Q: The target is carboxymethylenebutenolidase: MPTKTLQIPTADGQADAFAAFPDRGTRRPGVLMYADGFGVRPVLRELAQELAGHGYYVLVPNVFHRHGPAPVIELPGHIGEEVRPRIMAQLMPLIEAHTAERVLSDADAYLEFLAARPEVAAGPVAVTGYCIGGLLAMRTAAARPAQVAAVAAFHGPVGAVGPDLLSALTAQVHLGHAESDMTPEALGKLNQLLDAAGVDYTSEVYPGTAHGFTMSDTDAFSAAGLRRHWDHLLPLLDRALVSSWDSGSETEL

The starting minibinder is: RRRYIFSDEVSLDQLREAIELFVEFLEEYVDDGDFDADDMDALIEYMKEEGVSEDLIRILFQLV

This is the structural model for those sequences.
Amino acid sequence: MPTKTLQIPTADGQADAFAAFPDRGTRRPGVLMYADGFGVRPVLRELAQELAGHGYYVLVPNVFHRHGPAPVIELPGHIGEEVRPRIMAQLMPLIEAHTAERVLSDADAYLEFLAARPEVAAGPVAVTGYCIGGLLAMRTAAARPAQVAAVAAFHGPVGAVGPDLLSALTAQVHLGHAESDMTPEALGKLNQLLDAAGVDYTSEVYPGTAHGFTMSDTDAFSAAGLRRHWDHLLPLLDRALVSSWDSGSETEL
Amino acid sequence: RRRYIFSDEVSLDQLREAIELFVEFLEEYVDDGDFDADDMDALIEYMKEEGVSEDLIRILFQLV
Repeated sequence: MPTKTLQIPTADGQADAFAAFPDRGTRRPGVLMYADGFGVRPVLRELAQELAGHGYYVLVPNVFHRHGPAPVIELPGHIGEEVRPRIMAQLMPLIEAHTAERVLSDADAYLEFLAARPEVAAGPVAVTGYCIGGLLAMRTAAARPAQVAAVAAFHGPVGAVGPDLLSALTAQVHLGHAESDMTPEALGKLNQLLDAAGVDYTSEVYPGTAHGFTMSDTDAFSAAGLRRHWDHLLPLLDRALVSSWDSGSETEL
Repeated sequence: RRRYIFSDEVSLDQLREAIELFVEFLEEYVDDGDFDADDMDALIEYMKEEGVSEDLIRILFQLV
């Protein structure tokens, strides 16, 4: 599996990034993958390589690039619940500093960079994200609807998503919720907002899961939850980026 | 009324205050030992007593 460490030019400097893509010379649909709050690390590189093995060019930017190369703070090899809150306290100022303006400015740079890759097919991309990365994925898709055909957010703070953002979405959406993150009332309210905005979505609570369930270097990890995440993500990407092409795209002219 | 983080509807001052309370609690009220479930419950209660909404508390714990 080919991989690269890259530098992405942004308005605020170079952002380090990881890319994974298939070995064959055929151009592949692009996917922008936003990491969780812990950032680009072995687990995220493994997730990107797994996705790339299904026929995608996957780009994983360091969204905290203004604070140094990833990892932007020191992390233990395993992030147990006993140390997680202190690590969260180190990351929260970085998250606060990553304003909506910076998120969108960086997203433009990431999308432009993807479109310019010789390995990436022409057309829209998908965006996926974990924890805060799920929120970033939703914001990117809403701000650039012509460029984003699908978005998937996993164990994300989707309660931070309001009606204005949802009304701007034209992408196909999957929301994979951790059971520990959602009450029935919060889920019902979110789904009512999605319905009212006319979003094409699926929104599911993954049974027996905690926040961060996709991350194998944490106590939250669930192998069944990770498998279910692939079972939703891969068909979504195929429908939005691959099968729609085969169903009568403009290239048949 | 609920405010959404990272949009025009989210108060940056509310987010900043919630983060400051989180950090202050860890520095002032948790011993050098590991953070446990009782510490988590006490942190949540501390933030509520300081006026952070339950919805913002939930969002905050979902950022990481």

A: All structures and binding outcomes here are computed predictions, not measurements.

Q: What does Q62N do in the first trial?

A: Gln62, in the binder's third helix, lies against target Pro157, Asp181 and His211, hydrogen bonding to the Asp181 backbone. With asparagine, predicted binding is weaker, so the starting design remains the baseline. Asn62 bonds to Asp181 and His211, but the binder shifts, losing contacts with target Arg139, Met92 and Ala89. The shorter side chain may reach its partners at a cost elsewhere.

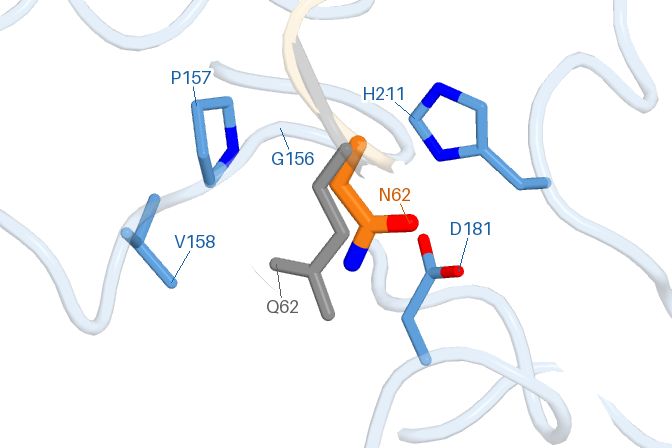
Q62N is shown near target Pro157, Asp181 and His211, with the old side chain gray, the new one orange and target residues blue. These views use one predicted model apiece and draw its polar contacts as dashes; the text goes by what most predictions agree on, which may be fewer bonds.

Q: What about Q62W together with V30D?

A: Gln62 has those same partners, while binder loop residue Val30 grazes target Arg86. The pair ranks worse and is dropped. Trp62 keeps the glutamine's neighbors, Asp30 has no lasting contact, and binder Leu63 leaves target Pro157. The bulky ring may disturb nearby packing, though either change could be responsible.

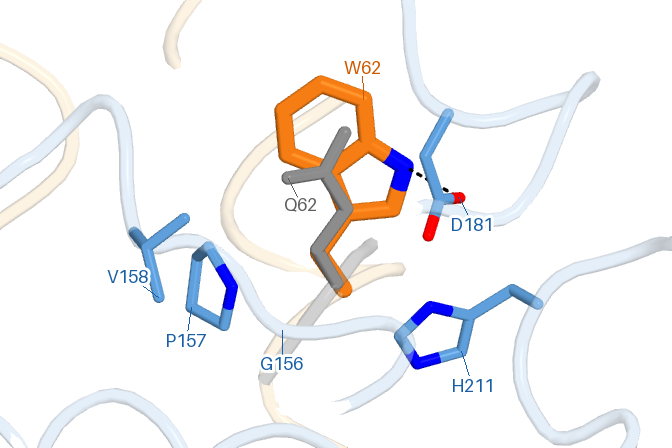
Q62W is shown beside target Pro157, Asp181 and His211.

Q: And V64F?

A: Val64, the binder's last residue, sits among target Gly37, Phe38, Met88 and Leu91. Phenylalanine is predicted to stabilize the complex and enters the baseline. It keeps those contacts and also reaches target Met92 and Ile95, while binder Leu63 gains a backbone hydrogen bond with Gly37. The ring probably fills this hydrophobic pocket more fully.

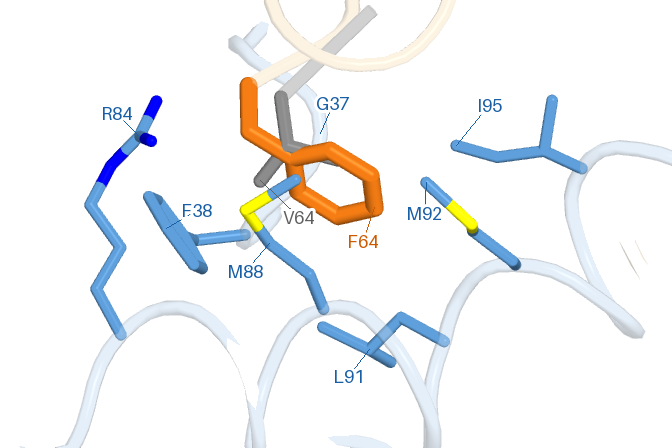
V64F is shown among target Phe38, Met88, Leu91, Met92 and Ile95.

Q: How do I59E and Q62N fare together?

A: Ile59, in the binder's third helix, rests on target Gly159 and Ala160, and Gln62 still meets Pro157, Asp181 and His211. This is a poorer predicted binder, so neither change stays. Glu59 touches Pro157 and bonds to the Gly159 backbone, but Asn62 retains only His211. Lost packing and a charge on a largely nonpolar patch may both contribute.

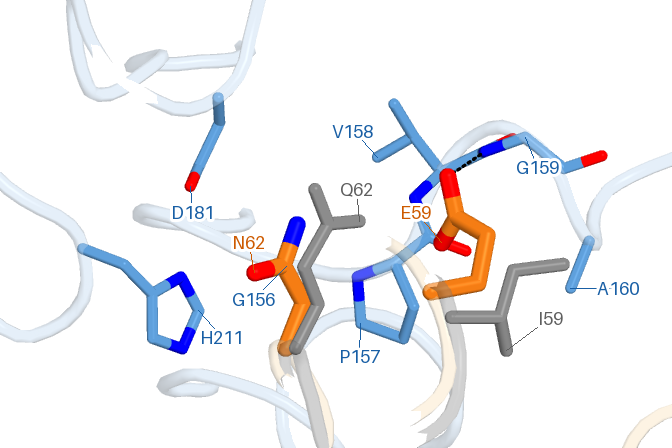
Q62N and I59E are shown with target Pro157, Gly159, Asp181 and His211.

Q: What happens with E9D and F64V?

A: Binder loop residue Glu9 brushes target Pro163, and Phe64 occupies the pocket around target Met88. Predicted binding is far weaker, and the baseline holds. Asp9 has no regular partner, Val64 misses target Gly37, Met92 and Ile95, and binder Leu63 loses its bond to Gly37. Given the earlier result for V64F alone, removing the ring is the likelier cause.

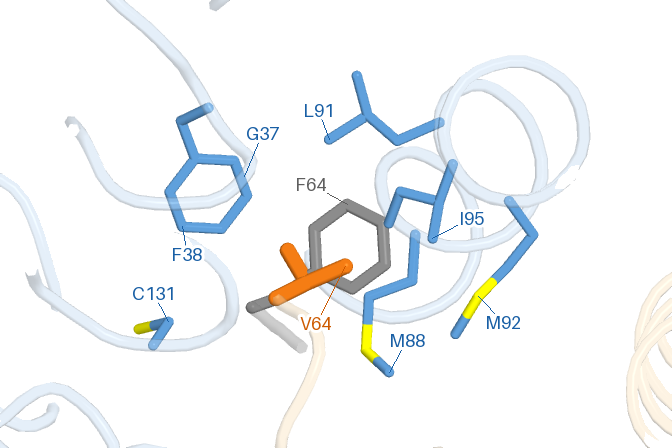
F64V is shown with target Phe38, Met88, Leu91, Met92 and Ile95.

Q: What about I59F with L63P?

A: Binder Ile59 touches target Gly159 and Ala160. Leu63, in the same helix, contacts target Ile95, Ile132 and Pro157, with backbone bonds to Gly37 and Ile132. The pair is expected to reduce affinity sharply and is discarded. Pro63 keeps backbone bonds but loses Pro157, and Phe59 makes no stable contact. Proline may distort the helix end, or the ring may fit poorly; the trial cannot separate them.

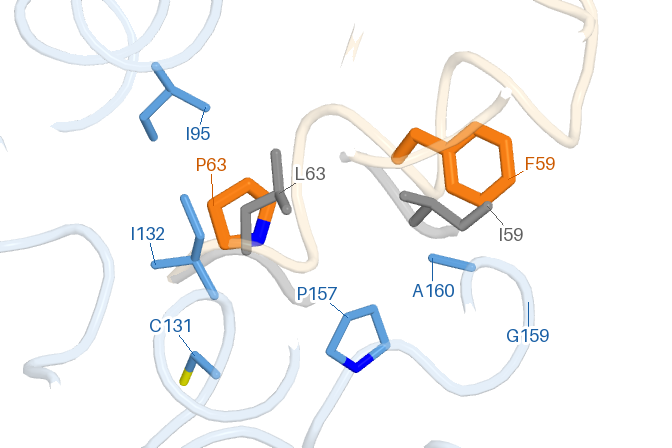
L63P and I59F are shown near target Ile95, Ile132, Pro157 and Ala160.

Q: And F35M with I59E?

A: Phe35, in a binder loop, leans on target Glu82 and Pro85, bonding to the Glu82 backbone, while Ile59 covers target Gly159 and Ala160. The design ranks worse, leaving the baseline unchanged. Met35 keeps the bond and Pro85, but Glu59 only skims target Pro157 and Ala160. Losing the isoleucine's nonpolar packing is a plausible cause.

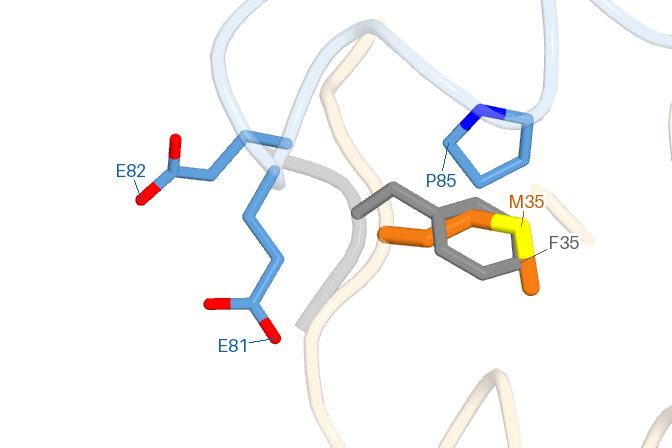
F35M is shown beside target Glu81, Glu82 and Pro85.

Q: What if F35M comes with V10P?

A: Binder loop residue Val10 has no consistent contact, and Phe35 again sits at target Glu82 and Pro85. This is a better predicted binder and becomes the baseline. The binder repositions: Met35 meets target Pro85 and Ala89 and bonds backbone to backbone with Arg86, while Pro10 grazes Gly159 and Ala160. Binder Leu12 now engages target Leu135 and Ala160, which may outweigh the lost salt bridge from binder Arg16 to target Glu96. Neither change can take sole credit.

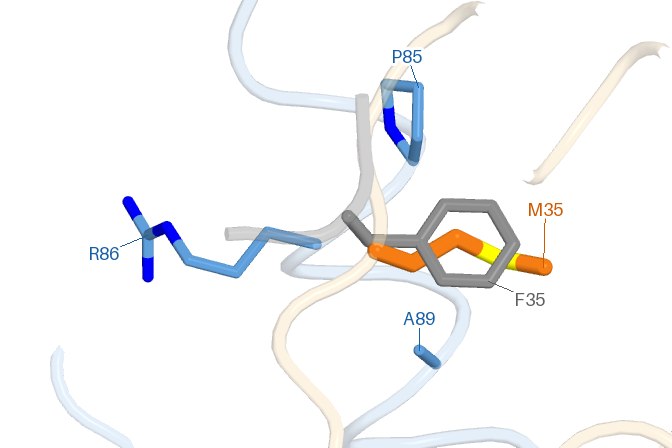
F35M is shown near target Pro85, Arg86 and Ala89, with the old binder laid onto the new pose.

Q: How do M35K and I59Y do?

A: Met35 holds target Pro85, Arg86 and Ala89, and Ile59 now rests on target Pro157 and Gly159. The changes are predicted to destabilize the complex greatly and are rejected. Tyr59 reaches target Leu135, Pro157 and Ala160, but Lys35 scarcely meets Arg86, the pose moves, and binder Leu12 loses Leu135 and Ala160. Tyrosine may crowd out that leucine, while lysine may be unwelcome beside an arginine.

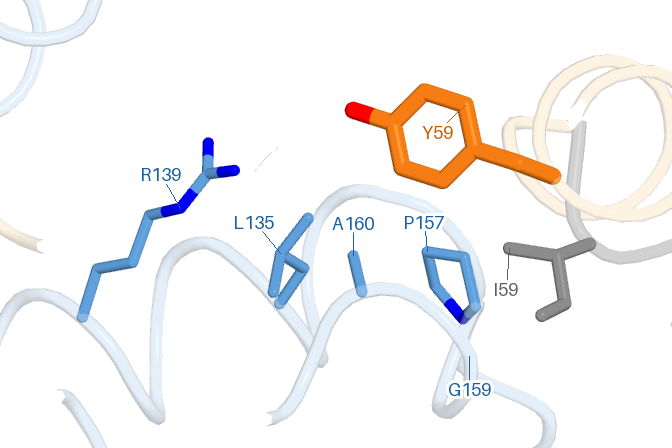
I59Y is shown with target Leu135, Pro157 and Ala160.

Q: What about R58E and F64Y?

A: Arg58, in the binder's third helix, lightly touches target Ser180, Asp181 and Thr183, and Phe64 fills its hydrophobic pocket. Predicted binding is about the same, so the baseline stays. Glu58 has no steady partner. Tyr64 keeps target Phe38, Met88 and Leu91, trading the other contacts for Arg84 and a backbone bond to His211. The pocket seems to accept either ring.

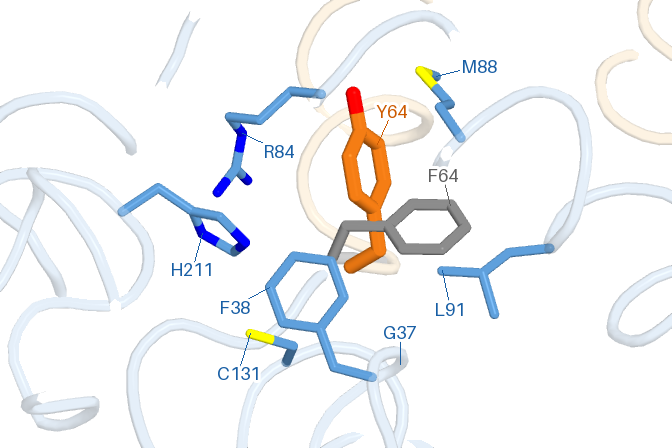
F64Y is shown among target Phe38, Arg84, Met88, Leu91 and His211.

Q: And I19Y with M35E?

A: Ile19, in the binder's first helix, presses on target Met92 and Glu96, while Met35 lies at target Pro85, Arg86 and Ala89. The result ranks far worse and is set aside. Tyr19 touches Met92 and Pro93, Glu35 disengages, and the binder shifts, again pulling its Leu12 off target Leu135 and Ala160. Position 35 may need a nonpolar side chain, although the tyrosine's bulk could also matter.

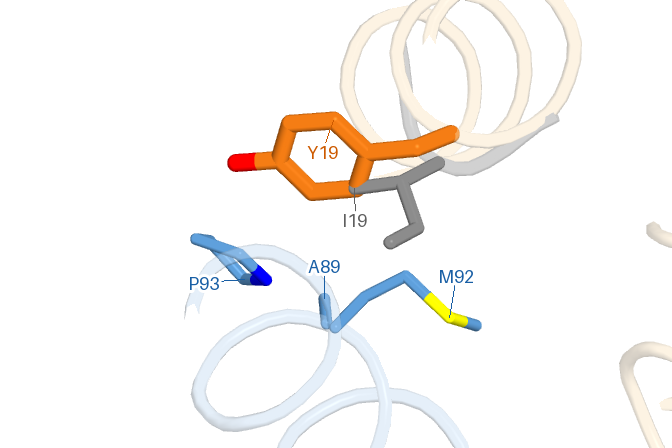
I19Y is shown near target Ala89, Met92 and Pro93, with the old binder laid onto the new pose.

Q: What do V23N and D31P do?

A: Val23, in the binder's first helix, contacts target Met92, Pro93 and Glu96, whereas loop residue Asp31 has no persistent contact. The pair is expected to enhance affinity and is carried forward. Asn23 still lies against Met92 and Pro93, adding hydrogen bonds to Glu96 and the Met92 backbone. Its amide probably suits this partly polar surface. Pro31 stays clear of the target but might help by stiffening the loop.

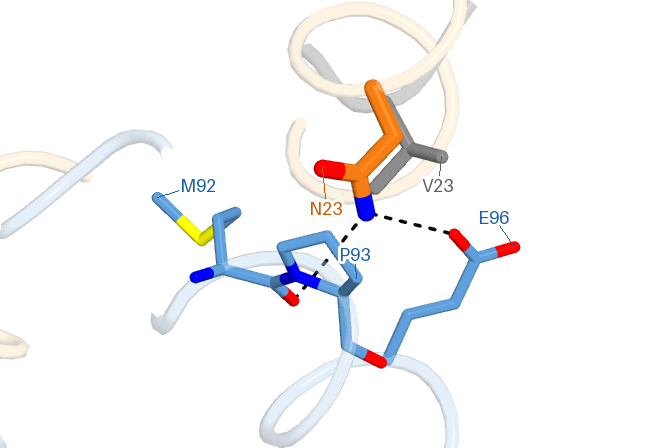
V23N is shown beside target Met92, Pro93 and Glu96.

Q: How about I19V and A37K?

A: Ile19 touches target Met92 and Glu96, and Ala37, in the binder's second helix, grazes target Pro85. The design ranks level with the baseline and is not adopted. Val19 keeps both partners and adds target Ile95, Lys37 remains peripheral, and binder Arg16 loses its hold on Glu96. A smaller branched side chain appears sufficient at position 19.

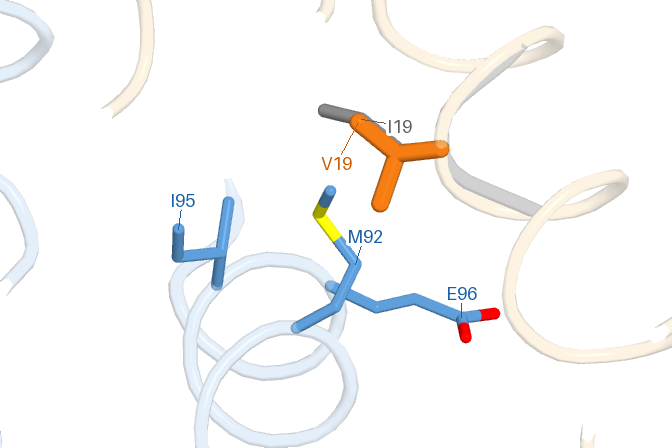
I19V is shown with target Met92, Ile95 and Glu96.

Q: And A37K with E9D?

A: Binder Glu9 now forms a salt bridge with target Lys189, and Ala37 just reaches target Pro85. Expected affinity hardly moves, and the baseline is retained. Asp9 loses the bridge and only brushes target Leu165, while Lys37 still skims Pro85. That bridge may therefore contribute little.

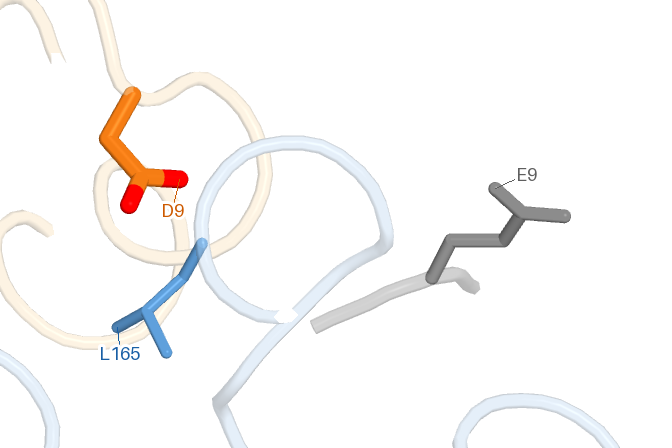
E9D is shown near target Leu165, with the old binder laid onto the new pose.

Q: What happens with G33L and Q62N?

A: Binder loop residue Gly33 has glancing contact with target Arg86 and Ala89, and Gln62 meets target Pro157, Asp181 and His211. Predicted binding is essentially unchanged, so neither is kept. Leu33 settles on target Ala89 and Gln90, while Asn62 bonds to Asp181 and His211 but leaves Pro157. The leucine may offset a cost of asparagine, or this pose may tolerate it better.

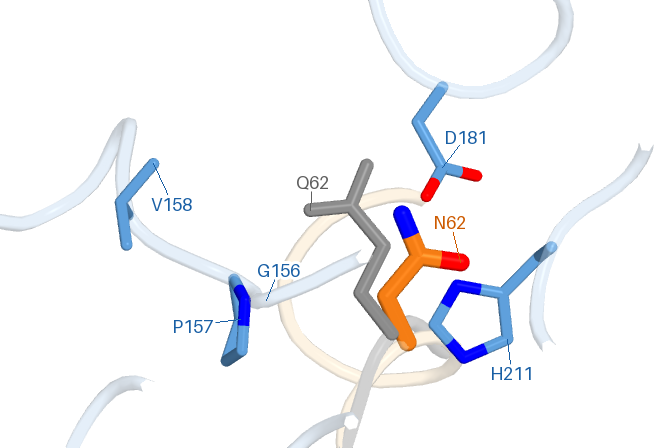
Q62N is shown next to target Pro157, Asp181 and His211.

Q: Which design is best overall?

A: The one carrying V10P, V23N, D31P, F35M and V64F is a far better predicted binder than the start, with a confidently modelled interface: RRRYIFSDEPSLDQLREAIELFNEFLEEYVPDGDMDADDMDALIEYMKEEGVSEDLIRILFQLF

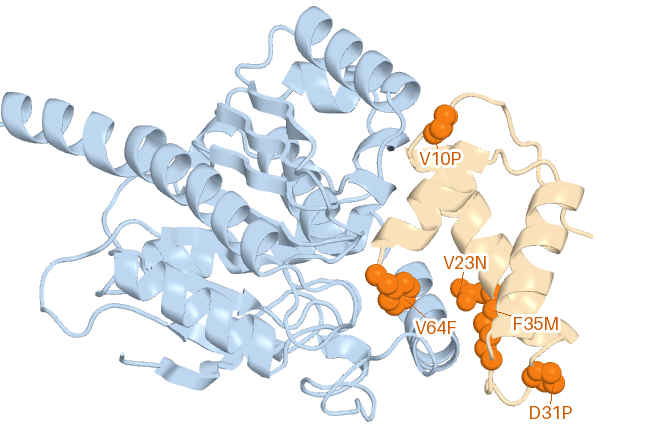
The final complex is shown with the target pale blue, the binder pale orange and side chains that differ from the start as orange spheres.

Q: What does this target want from a binder?

A: The predictions most clearly favor an aromatic ring at binder position 64, in the pocket lined by target Phe38, Met88 and Leu91. Nearby, they favor binder Leu63 against target Ile95 and Ile132, Gln62 at Asp181 and His211, and Ile59 over Gly159 and Ala160.

Elsewhere, they favor methionine at binder position 35 against target Pro85 and Ala89, in a pose that seats binder Leu12 on target Leu135 and Ala160. Facing target Met92 and Glu96, they favor a branched nonpolar side chain at position 19 and a hydrogen-bonding amide at 23.

They disfavor valine at 64 and, less consistently, asparagine at 62. They also argue against charges at 35 or 59, large rings at 19, 59 or 62, and proline at 63, though those warnings rest on paired changes.